# Side-chain variants of a minibinder against the serine-protein kinase RsbW

Target, RsbW: MSQIAGEPATQDFVEVRLPAAGAYLSVLRTATAGLAARLDFTLDEIEDLRIAVDEACAILLQQAVPGSVLSCVFRLVDDSLEVTVSAPTTDGRAPERDTFAWTVLSALAGKVDSSVADDKTVAISLYKQRGAGPGPA

Starting binder: SEFEREKRRKYQALQAEMMAKIGKFRKAKNQLWETGDEEEKKEAREEIEKLRKALYVVHLKQKAVAAE

Predicted starting complex, target first:
Amino acid sequence: MSQIAGEPATQDFVEVRLPAAGAYLSVLRTATAGLAARLDFTLDEIEDLRIAVDEACAILLQQAVPGSVLSCVFRLVDDSLEVTVSAPTTDGRAPERDTFAWTVLSALAGKVDSSVADDKTVAISLYKQRGAGPGPA
Amino acid sequence: SEFEREKRRKYQALQAEMMAKIGKFRKAKNQLWETGDEEEKKEAREEIEKLRKALYVVHLKQKAVAAE
């Protein structure tokens, strides 16, 4: 696998970059399904991941800079898939965790986190372990 | 203790309710993505919003039980 600039390769990864618009999210859903299938996730787990990615992107798109790029990095870690979606945002505010959308993410993924960079890029990271079932809320 | 066992039972019952609603949410999302029928899309969107709210209510109940 080729390396991302400036970092040594330690795990398999795939990065997908798209315009920050809802019309392109089906590409991420397809990529999510393909990578989860490669890791032998069950059909239910694959569907949960597809939905979780879709919800995470919907959250980011509410604040994304118009005309910017949504980035999604898939990292394969042992028996788990880590998906980090990110976009530059207008206000650089972390997603509110006491919301309907965040509750859905937490129910579908085993672990959910977020970060805000100095340049107002907001990222949401989803972690799903194969065979773990629905994560705690 | 008996208190901790009852608290665990309450939490697990809410987890089962969460799982049932996640199943319905999955189905509604798949309908939204796969149908070409605009009326079915509208119904799926309404179901999704209803389920988002219901999942949030279950989440709040779980938080309350955890804080007991």

All structures and binding outcomes described here are computational predictions, not measurements.

## N30E + W33E + R52N

N30E + W33E + R52N gives a predicted loss against the starting design, which remains the template, the best design so far. In the template's first helix, N30 hydrogen-bonds to target E47, and W33 lies against target R29, R50, I51 and D54. In its second helix, R52 forms a salt bridge with target E55 and touches F100 and V104. The variant has no reliable pose. Removing a large ring and adding acids near target acids are plausible causes, but their effects cannot be separated.

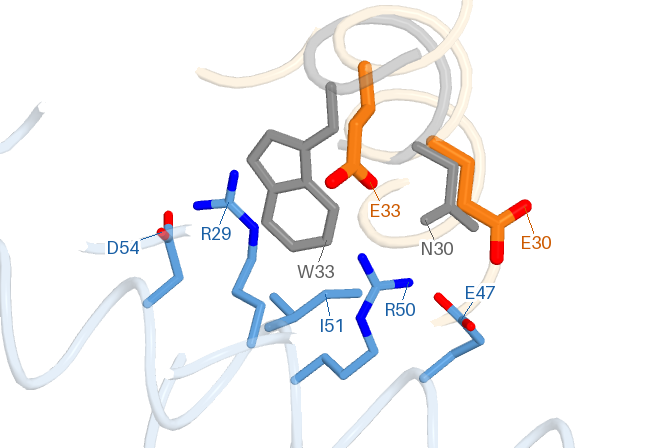
W33E and N30E laid onto the template's pose near target R29, E47, R50, I51 and D54, with old side chains gray, new ones orange and target residues blue. Each close-up shows one of several predicted models, with close polar atoms joined by dashes; the text counts only contacts that most of the models share.

## M19W + K29N

Introducing M19W + K29N into the first helix brings a predicted loss, and the template stays. Binder M19 has no consistent partner, whereas K29 rests on target I51 and forms salt bridges with D54 and E55. The variant cannot be placed with confidence. A short, neutral asparagine cannot replace that charge pairing, although the bulky tryptophan may also contribute.

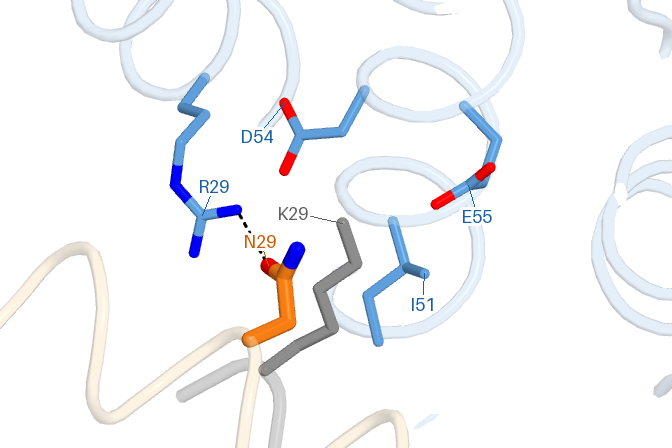
K29N with target R29, I51, D54 and E55.

## N30L

N30L produces a predicted gain and becomes the template. This first-helix position trades its hydrogen bond to target E47 for packing against E47 and I51, suggesting that nonpolar contact is worth more here than the polar bond. The binder also shifts: its M18 reaches target T103, and its F25 and L55 reach target F100. Meanwhile, binder I22, F25 and R52 leave target A107, I51 and V104, respectively.

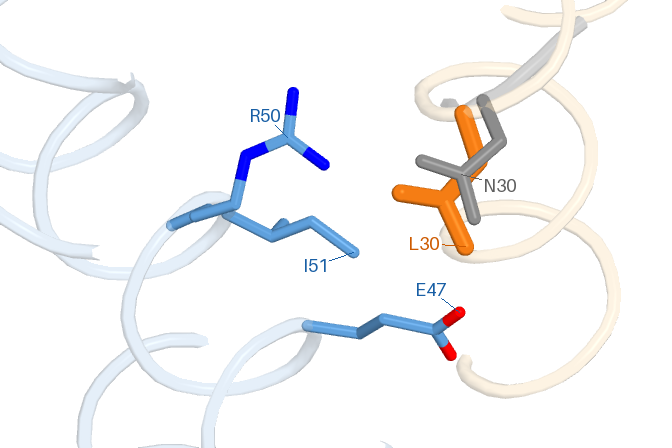
N30L beside target E47, R50 and I51.

## M18Q + F25Y + L55H

With M18Q + F25Y + L55H comes a predicted gain, and all three mutations are carried forward. In the binder's first helix, Y25 keeps the ring contacts with target E55 and F100, adds V104 and hydrogen-bonds to E55, while Q18 gives up target T103. In the second helix, H55 touches target T99 as well as F100. Binder I22 regains target A107, and binder K29 loses its salt bridge to target E55. The tyrosine hydroxyl is an attractive explanation, but this variant does not isolate it.

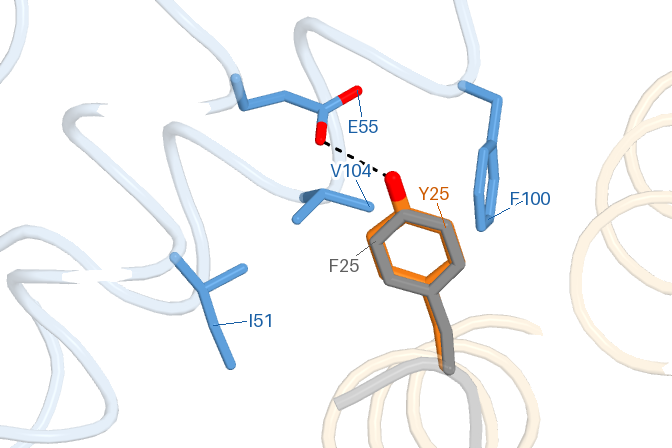
F25Y among target I51, E55, F100 and V104.

## R52A + H55M

The second-helix pair R52A + H55M yields a predicted gain and sets a new template. Binder R52 lies against target F100, whereas alanine only grazes F100 and V104. Methionine at binder position 55 contacts target V104 in place of T99 and F100. As the pose adjusts, binder Y25 moves its ring onto target I51, and binder K29 recovers its salt bridge with target E55. Nonpolar side chains may sit more comfortably beside this hydrophobic patch, though neither mutation can be credited alone.

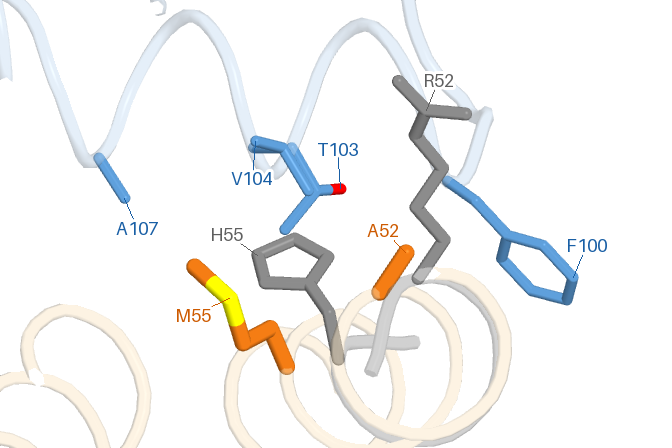
H55M and R52A near target F100, T103, V104 and A107, with the old binder laid onto the new pose.

## K29I + W33Y + K53L

K29I + W33Y + K53L causes a large predicted loss and is set aside. No dependable pose emerges, so the explanation rests on the template. Isoleucine cannot make the salt bridges of binder K29 to target D54 and E55, and tyrosine offers less surface than binder W33 to target R29, R50, I51 and D54. Replacing K53 in the second helix may also disturb its contact with target F100.

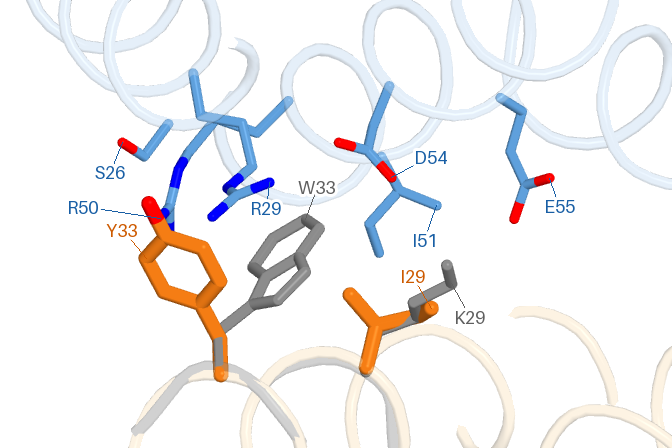
W33Y and K29I laid onto the template's pose near target R29, R50, I51, D54 and E55.

## Q18M + I22V

For Q18M + I22V the result is a predicted gain, and both mutations enter the template. Binder Q18 only brushes target T103, while the restored methionine settles against A107. One turn along the first helix, V22 keeps the contact that isoleucine makes with target A107. Better nonpolar coverage of this small target side chain may explain the gain, with each mutation's share unknown.

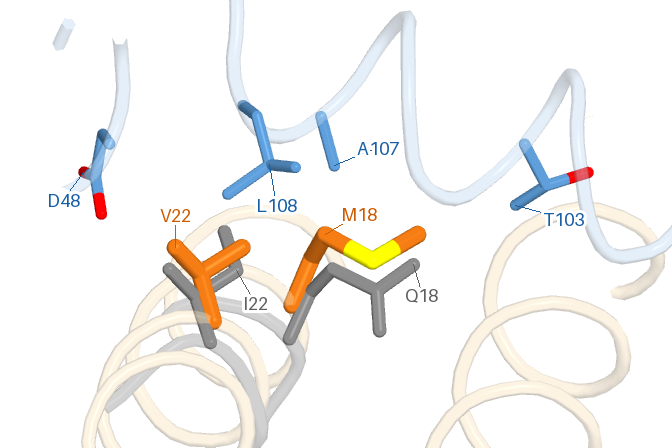
I22V and Q18M with target D48, T103, A107 and L108.

## Y25F + K29I

Y25F + K29I leads to a large predicted loss, leaving the template unchanged. The variant's placement is uncertain, but chemically it lacks both the hydroxyl that bonds to target E55 and the charge that pairs with D54 and E55. These target acids would probably face nonpolar groups without a compensating partner.

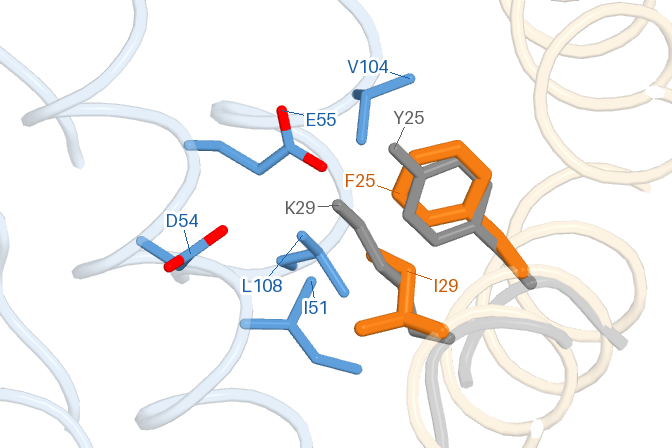
Y25F and K29I laid onto the template's pose beside target I51, D54, E55, V104 and L108.

## Y25W + W33K

Combining Y25W + W33K results in a large predicted loss, and neither mutation is kept. No trustworthy pose is found. Tryptophan may be too large for the site of binder Y25 against target I51, E55 and V104. Lysine lacks the flat face of binder W33 and would bring positive charge near target R29 and R50.

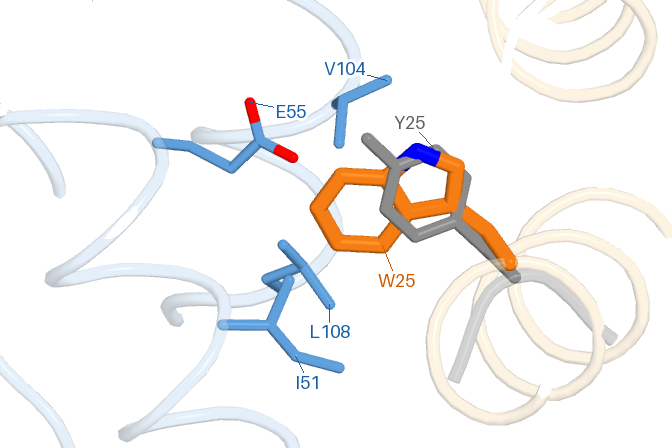
Y25W laid onto the template's pose among target I51, E55, V104 and L108.

## Y56K

Y56K alone gives a large predicted loss and is not adopted. From the second helix, binder Y56 hydrogen-bonds to target D98 and lies along D98, T99 and F100, where a loop meets a helix. Lysine merely skims target F100. The binder shifts, and its M18, Y25 and R26 lose packing against target A107, I51 and D44, respectively. New contacts, including a hydrogen bond from binder H59 to the target D98 backbone, do not make up for this, suggesting that the tyrosine anchors the pose.

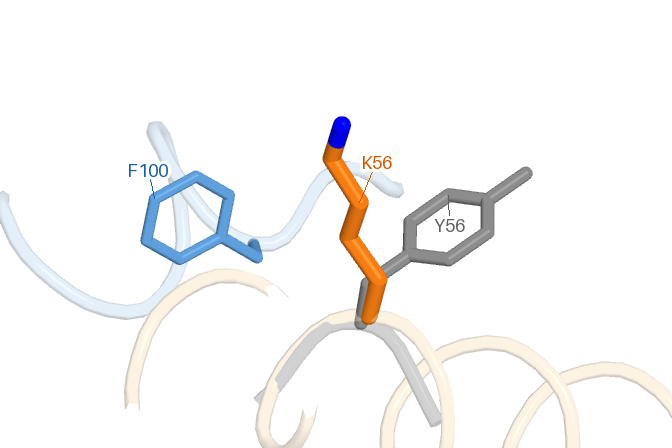
Y56K beside target F100, with the old binder laid onto the new pose.

## Y25V + Y56K

The outcome of Y25V + Y56K is a predicted loss, so the template stands. Binder V25 touches target F100 instead of I51, V104 and E55, and binder K56 finds no stable partner. In the shifted pose, binder R26 no longer lies against target D44 and E47. Removing both rings plausibly loosens the fit, but the contacts do not explain why the loss is smaller than for Y56K alone.

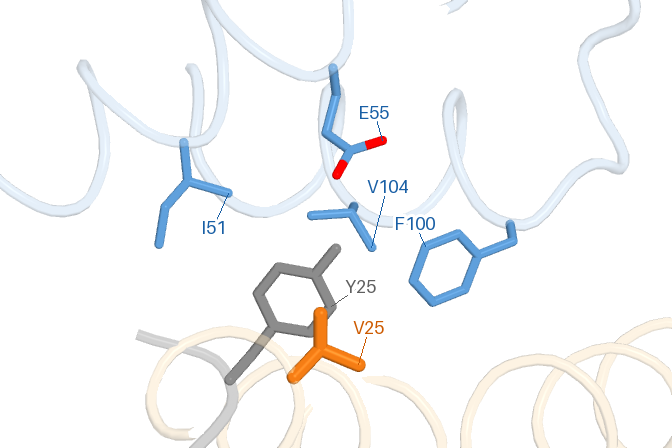
Y25V with target I51, E55, F100 and V104.

## R26A

R26A incurs a large predicted loss, and the template keeps its arginine. This first-helix residue forms salt bridges with target D44 and D48 and runs alongside E47 and I51. Alanine has neither the charge nor the reach, and the variant lacks a well-defined pose. Binder R26 therefore appears to be a principal anchor on this acidic surface.

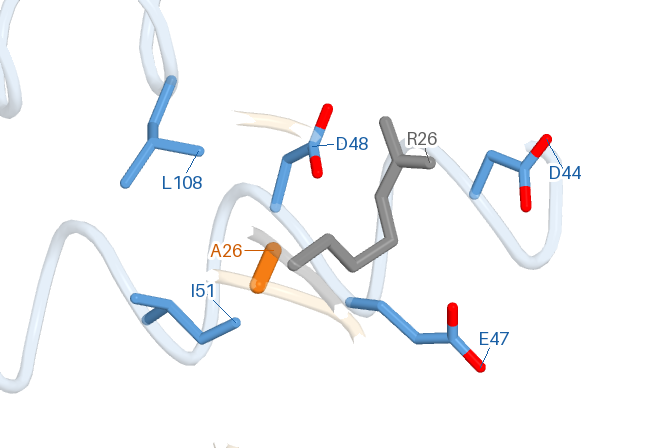
R26A facing target D44, E47, D48, I51 and L108.

## Q12M + Y25H + Y56H

Q12M + Y25H + Y56H registers a predicted loss and is dropped. Position 12 in the binder's first helix makes no lasting contact as either residue. Binder H25 retains target V104 but loses I51 and the bond to E55, and binder V22 leaves target A107. Binder H56 still touches target D98 and F100 but hydrogen-bonds to T103 instead of D98. The smaller rings seem to reproduce only part of what the tyrosines do.

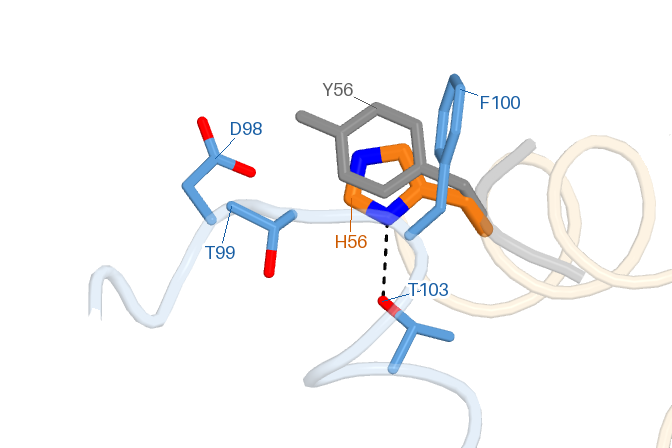
Y56H with target D98, T99, F100 and T103.

## A52R + Y56F

From A52R + Y56F follows a predicted loss, and the template is retained. Binder R52 adds a salt bridge to target E55 and firmer contact with V104. Binder F56 still covers target D98, T99 and F100 but cannot hydrogen-bond to D98. The missing hydroxyl, the cost of accommodating arginine, or both may outweigh the added salt bridge.

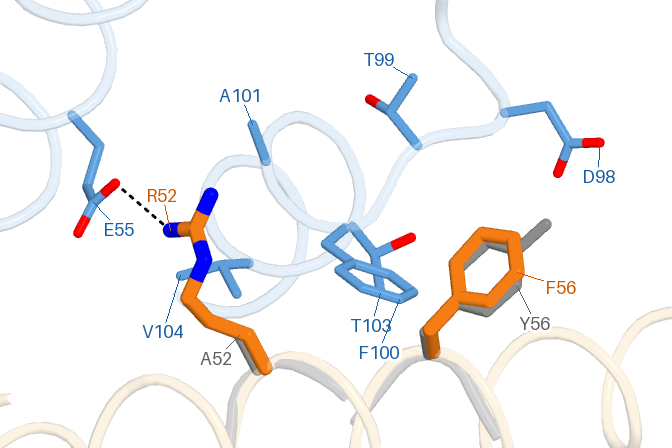
Y56F and A52R near target E55, D98, T99, F100 and V104.

## Y25M + L30Y

Y25M + L30Y shows a predicted loss and is not carried forward. Binder M25 preserves contact with target I51 and V104 but not the hydrogen bond to E55. Binder Y30 has no regular partner, whereas leucine rests on target E47. Binder V22 also moves from target A107 to L108. Either mutation could account for the decline, since each gives up an interaction.

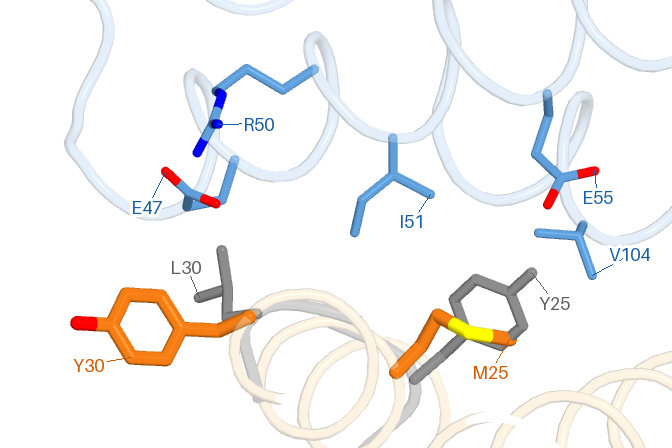
Y25M and L30Y with target E47, R50, I51, E55 and V104.

## H59S

H59S leaves predicted binding essentially unchanged, and the template keeps histidine. In the second helix, binder H59 leans on target T103, which serine hardly reaches. That contact apparently contributes little.

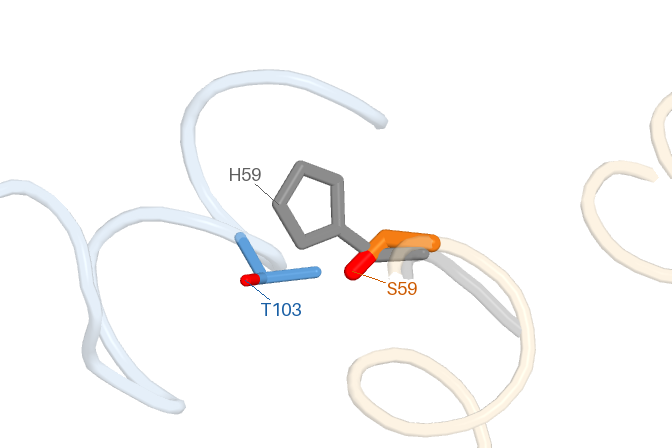
H59S beside target T103.

## I22V + F25Y + N30L + R52A + L55M

The best design overall carries these five mutations, with M18 back to its starting identity. It shows a large predicted gain over the start and has a confidently modelled interface.

Final binder: SEFEREKRRKYQALQAEMMAKVGKYRKAKLQLWETGDEEEKKEAREEIEKLAKAMYVVHLKQKAVAAE

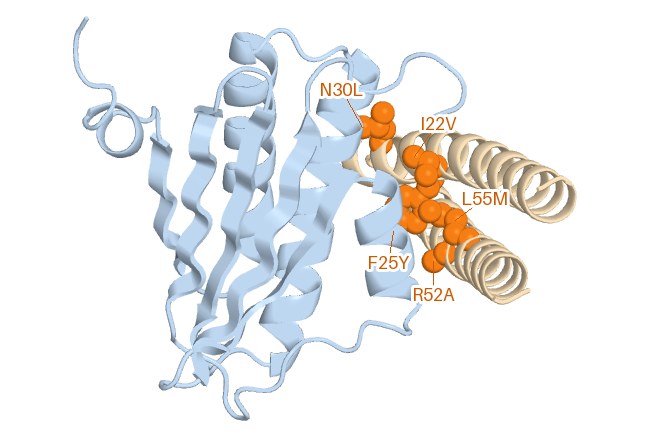
The final complex, with the target pale blue, the binder pale orange and side chains that differ from the start as orange spheres.

The predictions favor a binder that meets the target's acidic helix with long, positive side chains: R26 for target D44 and D48, and K29 for target D54 and E55. They also favor aromatic residues, with binder Y56 on target D98 to F100, binder Y25 between target I51, E55 and V104, and binder W33 over target R29, R50, I51 and D54. Both tyrosines combine packing with a hydrogen bond to an acid. Single mutations support R26 and Y56, while the case for Y25, K29 and W33 rests on combined changes.

Around these anchors, the predictions prefer nonpolar binder residues: L30 beside target E47 and, less certainly, M18 and V22 at target A107, with M55 and a small A52 near target V104. Binder position 59 tolerates serine. The changes to avoid are neutralizing binder R26 or K29, replacing the anchoring rings with charged side chains, and giving up the tyrosines' hydrogen bonds.